The target is Hcp from Roseateles, a secreted protein of the type VI secretion system. The sequence used here may cover only one domain of it.

Target sequence: MPGNAFIRFEKNDGGLAPGESQQAGHPGSGGWIDLGDWSWSAEAEASHLKGTGAAIGKPSAGALSISHFYDKSSPVLLQFIVRGVHFKTVTIDMLKQSGKDQPELFFQLICKDAFITKVSSSAGEDGTVNQEVEFVFKQIALGYKRQNSDGSLAAAQFFRWNVAEMTQATPDIRMTIQ

The site is a surface of β-strands and adjoining loops, rich in aromatic side chains. The binder is a minibinder of 73 residues. All structures and binding outcomes below are computational predictions, with no affinity measurement behind them.

Starting design: SPELNSVDSKGKINPSPLLEALMDAKSEKEVEELEKEFFKQLREKLSPERVEAFKPFFEALFQFFKEVIENNN

Here is the predicted structure of the unmutated complex.
């Protein structure tokens, strides 16, 4: 199921959850985990951010759920929820073919000030083990490169949102997509 | 009409179908039609209070994709 999408969890001290990605430019040694599906929480249960005192019952769009096949990150992410680890960023990168030798980054989503709130694993009928990870965050940034008619990618355009204030954010999330 | 979101029993929205459709849109009119259909489907699945709580975010997202088309055309 993983193809051209990857996720990375970076702690405040710069430590990374390990990954198993074999994609050139997104190696597992750089913390890249092959990403399956993801979803946005409409009920946004942000009230459990550790040490924040976040408002209970206030709707928020500040949670994501992701899935990935069980890999070396899986027990580490479980330890992170038990320890209440705070992440500086959680990054999703998506690559596409653009006529170059290697696929190019065309979509980058960065969640700032994140905490994992749920980790669960399940076995599928085919014997694969999937893990679901839910996390909450305070800010999100999206970088997107539209594909031109000749197949090349245009310059990145950016969208930033402060979830806690429900408004567009100032640009303080550093992105690597250009 | 294709499904632009799925909302599970806990109210989680999977926005990936919407994002895929937005990335394929070729005109601002197509983005506006996707916006109408997205909110129609969302109102069928969530309470009005929940829809209103997320509305500023999604409206800003739709506006962003219209600007993407404008800047590249």
């Amino acid at each position: 199921m993983p193809g051209n999408a990857f996720i990375r969890f970076e702690k405040n001290d710069g430590g990374l959850a390990p990954g198993e990605s074999q994609q050139a430019g997104h190696p597992g040694s750089g913390g890249w985990i092959d990403l399956g599906d993801w979803s946005w929480s409409a009920e946004a249960e942000a009230s459990h951010l550790k040490g924040t005192g976040a408002a209970i019952g206030k709707p928020s769009a500040g949670a994501l759920s992701i899935s990935h096949f069980y890999d070396k990150s899986s027990p580490v992410l479980l330890q992170f929820i038990v320890r209440g680890v705070h992440f500086k960023t959680v990054t999703i990168d998506m690559l596409k073919q653009s006529g170059k030798d290697q696929p190019e980054l065309f979509f980058q989503l960065i969640c700032k000030d994140a905490f994992i709130t749920k980790v669960s694993s399940s076995a599928g009928e085919d014997g694969t083990v999937n893990q679901e990870v839910e996390f909450v965050f305070k800010q999100i940034a999206l970088g997107y490169k539209r594909q031109n008619s000749d197949g090349s990618l245009a310059a990145a355009q950016f969208f930033r949102w402060n979830v806690a204030e429900m408004t567009q954010a100032t640009p303080d999330i550093r992105m690597t997509i250009q | 009409s294709p499904e632009l979101n799925s909302v599970d029993s806990k109210g989680k929205i999977n926005p990936s179908p919407l994002l895929e459709a937005l990335m394929d849109a070729k005109s601002e009119k197509e983005v506006e039609e996707l916006e109408k259909e997205f909110f129609k489907q969302l109102r069928e699945k969530l309470s009005p209070e929940r829809v209103e709580a997320f509305k500023p975010f999604f409206e800003a997202l739709f506006q962003f994709f219209k600007e993407v088309i404008e800047n590249n055309n």

In the starting model, the binder's second strand pairs with the target backbone at W40, and its first helix rests on target W38, F106, F107 and Y144. Its third helix runs from target P59 across W161 and F159 to Y144 and R146. Each mutant is made from the best design so far and compared with it.

## Mutant 1: V68I

Binding to the target under V68I is predicted to be impaired. Binder V68 lies late in the third helix, where it packs against target Y144, R146 and Q157. The mutant has no reliable modelled pose, so the contacts of isoleucine are unknown. The swap keeps a branched, nonpolar side chain and adds just one carbon, which suggests that this spot has little room to spare. The starting design is retained.

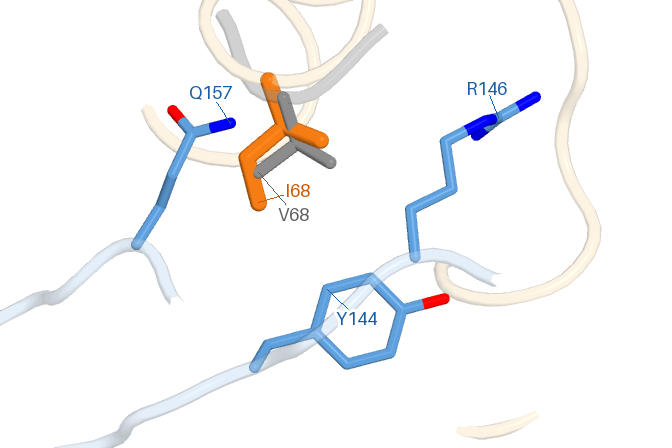
V68I beside target Y144, R146 and Q157, with the old side chain in gray, the new one in orange and the target's residues in blue. The close-ups each come from a single predicted structure, whose polar contacts are dashed; the text follows the consensus of the predictions, so the two can differ.

## Mutant 2: V68D

V68D is predicted to weaken binding. Aspartate could in principle pair with target R146, but the complex cannot be modelled with confidence and no such pairing is established. A likely cost is placing a charge against the ring of target Y144, where valine offers a nonpolar surface. Together with V68I, this suggests that both size and polarity matter at binder position 68. Valine stays.

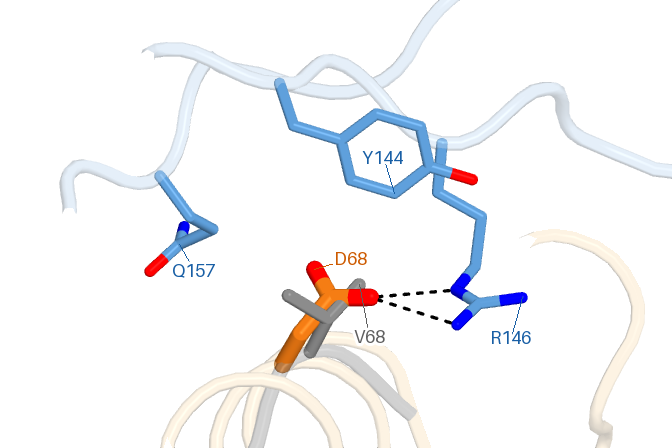
V68D with target Y144, R146 and Q157.

## Mutant 3: P56F/N73Y

Variant P56F/N73Y shows a predicted affinity loss. Binder P56, in the third helix, rests against target W161, while N73 at the C-terminus has no lasting contact with the target. Phenylalanine might stack on a tryptophan, but it is much bulkier than proline and could crowd it or change the local shape of the helix. The pose is too uncertain to check this, and neither swap is tested alone. Both are discarded.

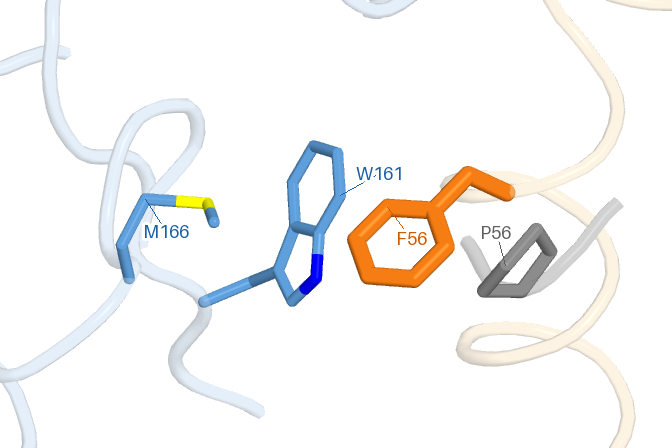
P56F with target W161 and M166.

## Mutant 4: K26Y/V68D/N72R

Modelled binding under K26Y/V68D/N72R is severely impaired. Binder K26 is a loop residue with no regular target contact, V68 sits against target Y144, R146 and Q157, and N72 also lies against target R146. No dependable pose emerges. V68D alone gives a smaller loss, so the other swaps probably add to the damage. N72R could do so by bringing a positive charge next to the target's arginine, although its effect cannot be separated from that of K26Y. None is kept.

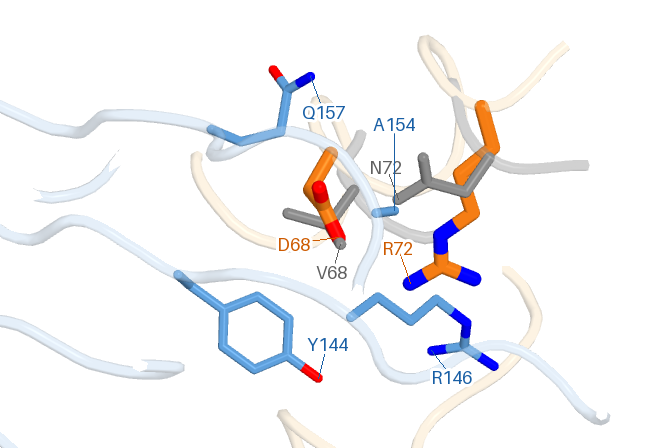
V68D and N72R with target Y144, R146, A154 and Q157.

## Mutant 5: F54V/F64W/N71R

F54V/F64W/N71R greatly weakens predicted binding. All three positions belong to the binder's third helix. F54 contacts target A42 and A61, F64 nestles among target L142, Y144, Q157, F158 and F159, and N71 only grazes target Q157. Tryptophan may be too large for the space around F64, and valine, which is short and a poor helix former, may not make up for F54. With several swaps and no trustworthy pose, the cause remains open. The starting design is still the best so far.

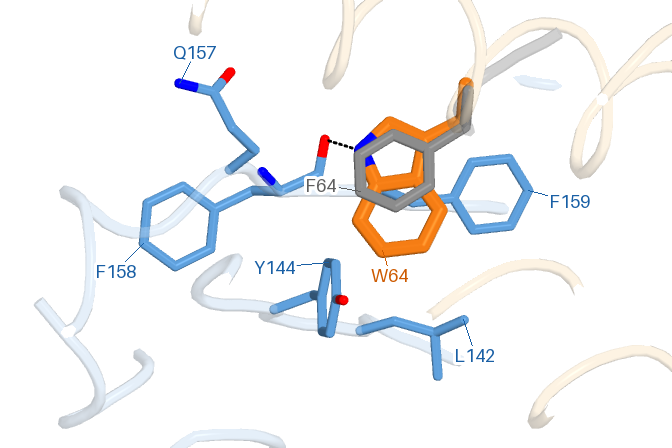
F64W with target L142, Y144, Q157, F158 and F159.

## Mutant 6: R50I/F57K

Variant R50I/F57K gives a loss of predicted affinity. In the third helix, binder R50 leans on target P59, and binder F57 sits in an aromatic cluster formed by target W40, F159 and W161. Lysine would exchange a flat, nonpolar ring for a flexible, charged chain in that cluster. This is a plausible source of the loss, but R50I may also contribute, and the mutant's placement on the target is uncertain. Neither swap is carried forward.

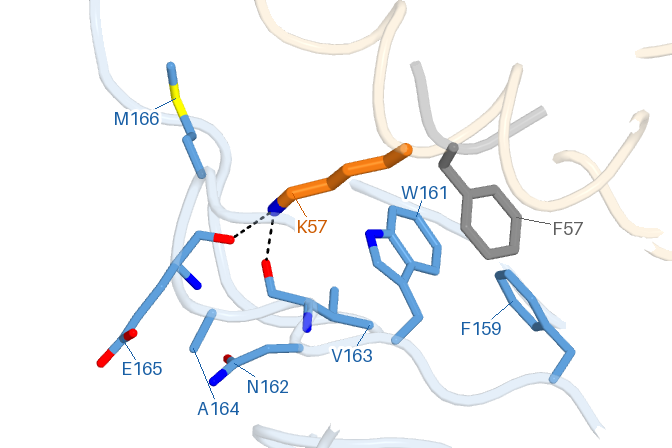
F57K with target F159 and the stretch from W161 to M166.

## Mutant 7: P56M/F64I/I69F

Binding under P56M/F64I/I69F is computed to be greatly impaired. The swaps alter the third helix where binder P56 meets target W161, where F64 covers the patch around target L142 and F159, and at I69, which has no consistent target contact. Again the model gives no reliable pose. Isoleucine lacks the reach and flat face of phenylalanine and may leave the patch underfilled. Mutants with either a larger or a smaller residue at position 64 thus fare badly, which hints at a close fit for phenylalanine, though neither isolates that position. The swaps are dropped.

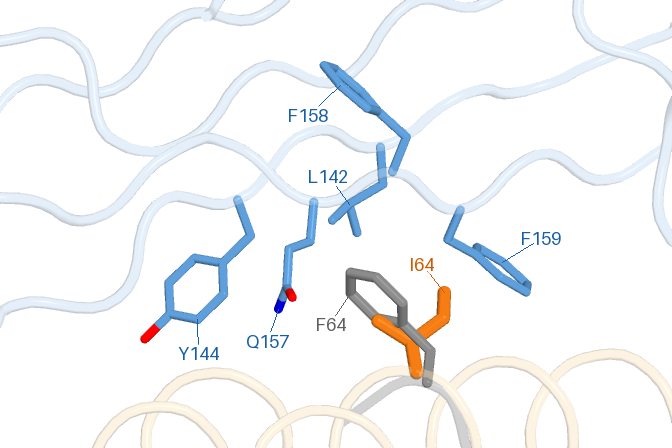
F64I, with the variant laid onto the earlier design's pose, beside target L142, Y144, Q157, F158 and F159.

## Mutant 8: N14D/P15I/F54L

N14D/P15I/F54L greatly improves predicted binding. Binder P15, in the loop after the second strand, originally lies against target W38, S39 and W40. I15 keeps the packing on W40 and also forms a backbone-to-backbone hydrogen bond with it. The backbone partner of binder I13 moves from target W40 to A42, and binder S16 now contacts target S39 and hydrogen-bonds to the W40 backbone. Proline has no amide hydrogen to donate, so replacing it plausibly allows this shifted, longer strand pairing.

Position 14 brushes the target only lightly as either asparagine or aspartate. In the third helix, L54 meets target E43 and A44, whereas F54 meets A42 and A61. Binder K12 loses its hydrogen bond to target S65, and binder K10 is no longer near the like charge of target K118, which may relieve some repulsion. No single swap can be credited, and all three pass into the new best design so far.

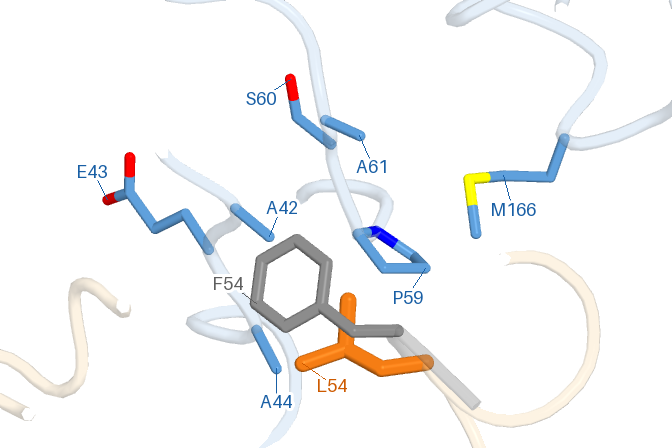
F54L with target A42, E43, A44, P59, S60, A61 and M166.

## Mutant 9: S16T/V51I

Variant S16T/V51I brings a predicted affinity gain. At the start of the binder's first helix, T16 keeps both the packing on target S39 and the hydrogen bond to the backbone of target W40. Binder position 51, in the third helix, has no stable target contact before or after, but nearby L54 gains a contact with target A42. Threonine retains a hydroxyl group while adding a methyl, and isoleucine may adjust how the helix sits. Either could underlie the gain, and both are carried forward.

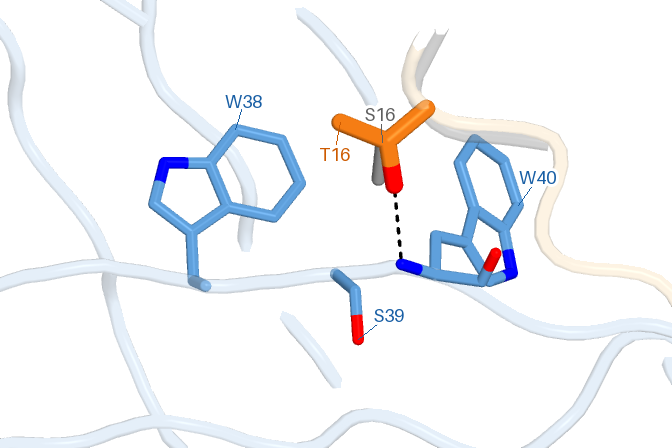
S16T with target W38, S39 and W40.

## Mutant 10: T16Q/E49Q/A60V

Predicted binding under T16Q/E49Q/A60V is severely impaired. Glutamine at binder position 16 replaces the short hydroxyl side chain next to target S39 and W40, and may be too long to keep the hydrogen bond there. In the third helix, binder E49 has no persistent target contact at this stage, while A60 lies against target F159 and Q168, where valine adds bulk. The pose is unreliable, and this mutant alone cannot assign the loss to any swap. The design from mutant 9 remains the best so far.

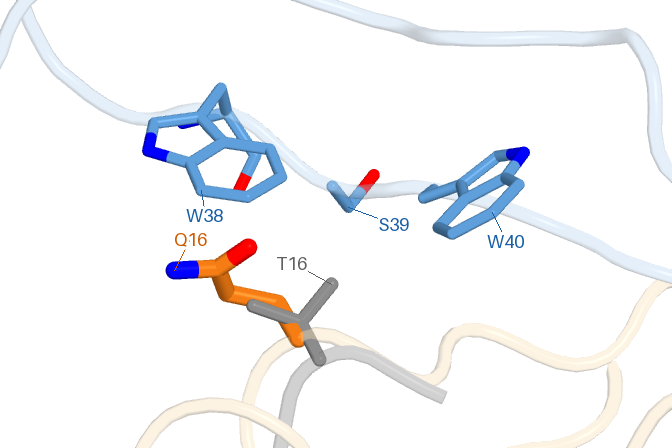
T16Q with target W38, S39 and W40.

## Mutant 11: D14H

D14H is expected to weaken binding. Binder D14, in the second strand, only skims target S39, W40 and S41, whereas histidine packs against S39. Closer contact therefore does not guarantee a better prediction. The contacts do not explain the loss, although the bulkier ring or the missing negative charge might disturb the strand pairing. Aspartate is retained.

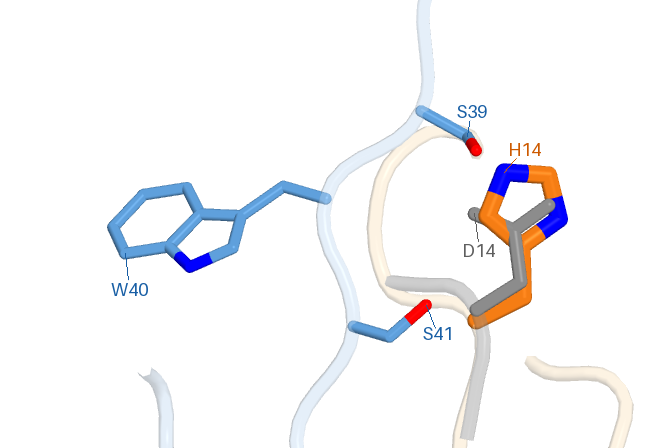
D14H with target S39, W40 and S41.

## Mutant 12: P48E

Variant P48E yields a gain in predicted affinity. Binder position 48 lies near the start of the third helix, and neither proline nor glutamate holds a contact with the target, so the interface offers no direct explanation. Glutamate is generally favorable near the N-terminus of a helix, and an effect on the binder's own structure is possible. P48E joins the best design so far.

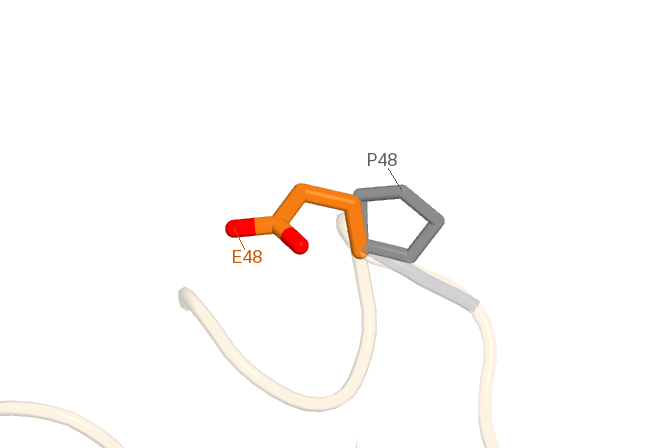
P48E, with no target residue close enough to be drawn.

## Mutant 13: N71A

Binding to the target under N71A is predicted to be essentially preserved. In the best design so far, binder N71, at the end of the third helix, packs against target Q157 and forms a hydrogen bond with it. Alanine gives up the bond and makes only glancing contact. A hydrogen bond at the rim of an interface competes with water and may be worth little, and alanine's preference for helices may offset its loss. With no clear gain, N71 stays.

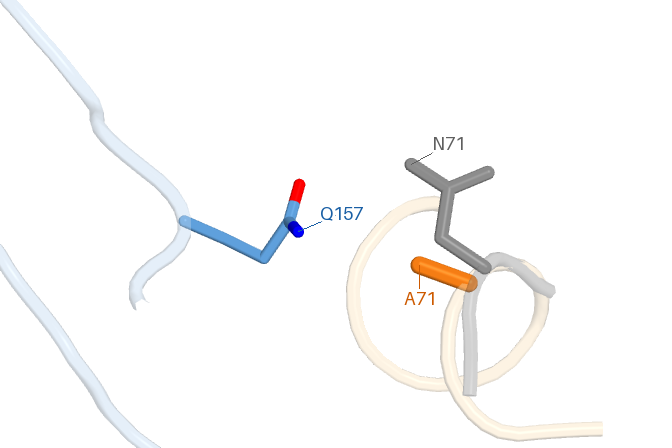
N71A with target Q157.

## Mutant 14: A60V

A60V sharply weakens computed binding. Binder A60, in the middle of the third helix, sits against target F159, W161 and Q168, and the valine mutant cannot be placed with confidence. The likely reason is that a branched side chain does not fit where the helix passes close to these residues, and valine also suits a helix less well. Because the swap is tested alone here, it could by itself account for the large loss in mutant 10, which leaves the effects of T16Q and E49Q unresolved. Alanine is kept.

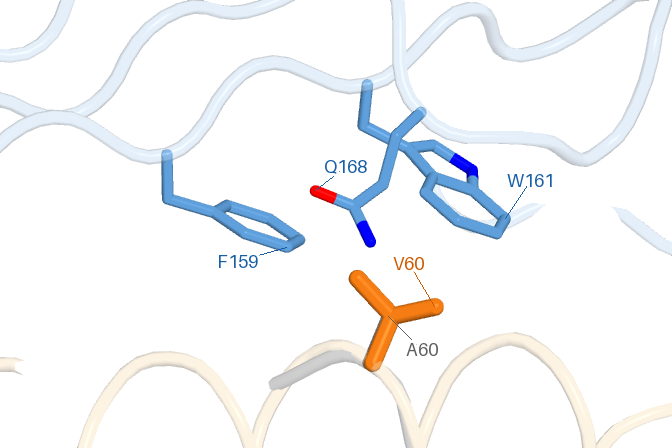
A60V, with the variant laid onto the earlier design's pose, beside target F159, W161 and Q168.

## Mutant 15: E28I/L46V/N71A

Variant E28I/L46V/N71A shows a predicted affinity loss. Binder position 28, in the second helix, and position 46, in a loop, have no lasting target contact before or after the swaps. A71 again gives up the hydrogen bond to target Q157, but that swap is about neutral alone. The loss therefore probably involves E28I, L46V or both, perhaps through the binder's own fold, since the contacts do not account for it. The swaps are not adopted.

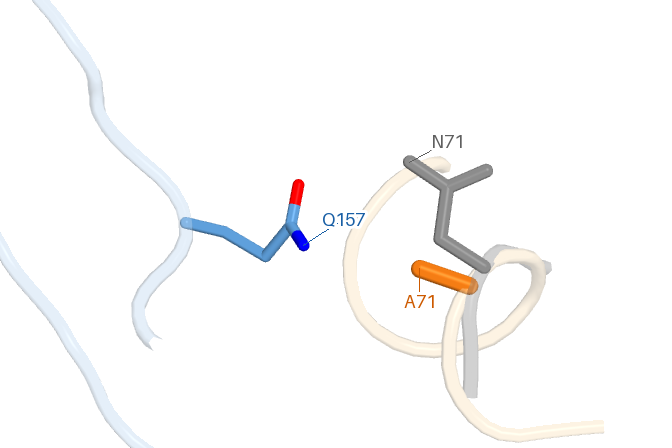
N71A with target Q157.

## The final design

The best design overall is that of mutant 12, which carries N14D/P15I/S16T/P48E/V51I/F54L relative to the start. It is predicted to bind far better than the starting design, and its interface is modelled with confidence.

Final design: SPELNSVDSKGKIDITPLLEALMDAKSEKEVEELEKEFFKQLREKLSEERIEALKPFFEALFQFFKEVIENNN

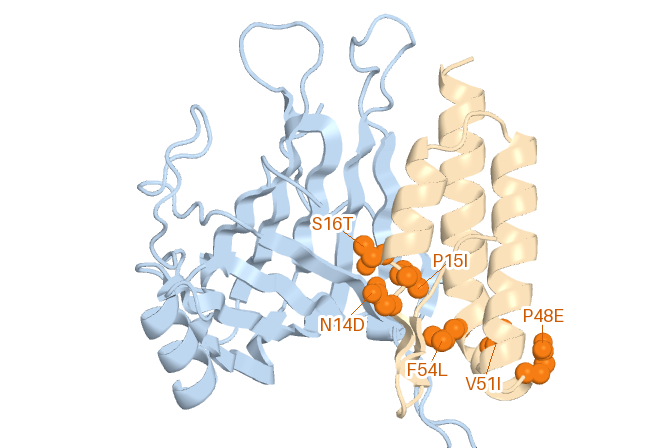
The whole final complex, with the target in pale blue, the binder in pale orange and the side chains that differ from the start as orange spheres.

## What the predictions favor

The predictions favor a binder that pairs with the target's strand at W40 and A42 through the backbones of binder I15 and I13. The best arrangement has isoleucine in place of proline at binder position 15, aspartate rather than histidine at 14, and a short hydroxyl side chain at 16 that reaches the target's W40 backbone.

The rest of the interface is mostly nonpolar. Binder L19 and M23 cover target F107, with M23 also on Y144, and binder L54 lies against target A42 to A44 and P59. Phenylalanine at binder position 57 meets target W40, F159 and W161, and phenylalanine at 64 meets target L142 and Q157 to F159. Binder L61 and F65 extend this surface over target F159 and Y144. The mutants that replace F57 or F64 all fare worse, though always in company with other swaps.

The clearest limits are at binder position 60, which favors alanine over the bulkier valine, and position 68, which favors valine over both the larger isoleucine and the charged aspartate. The hydrogen bond from binder N71 to target Q157 appears dispensable, and positions away from the interface can still matter, as glutamate at 48 shows. Overall, the predictions favor extended backbone pairing and closely fitted nonpolar side chains, and disfavor added bulk or charge where the third helix lies tight against the target.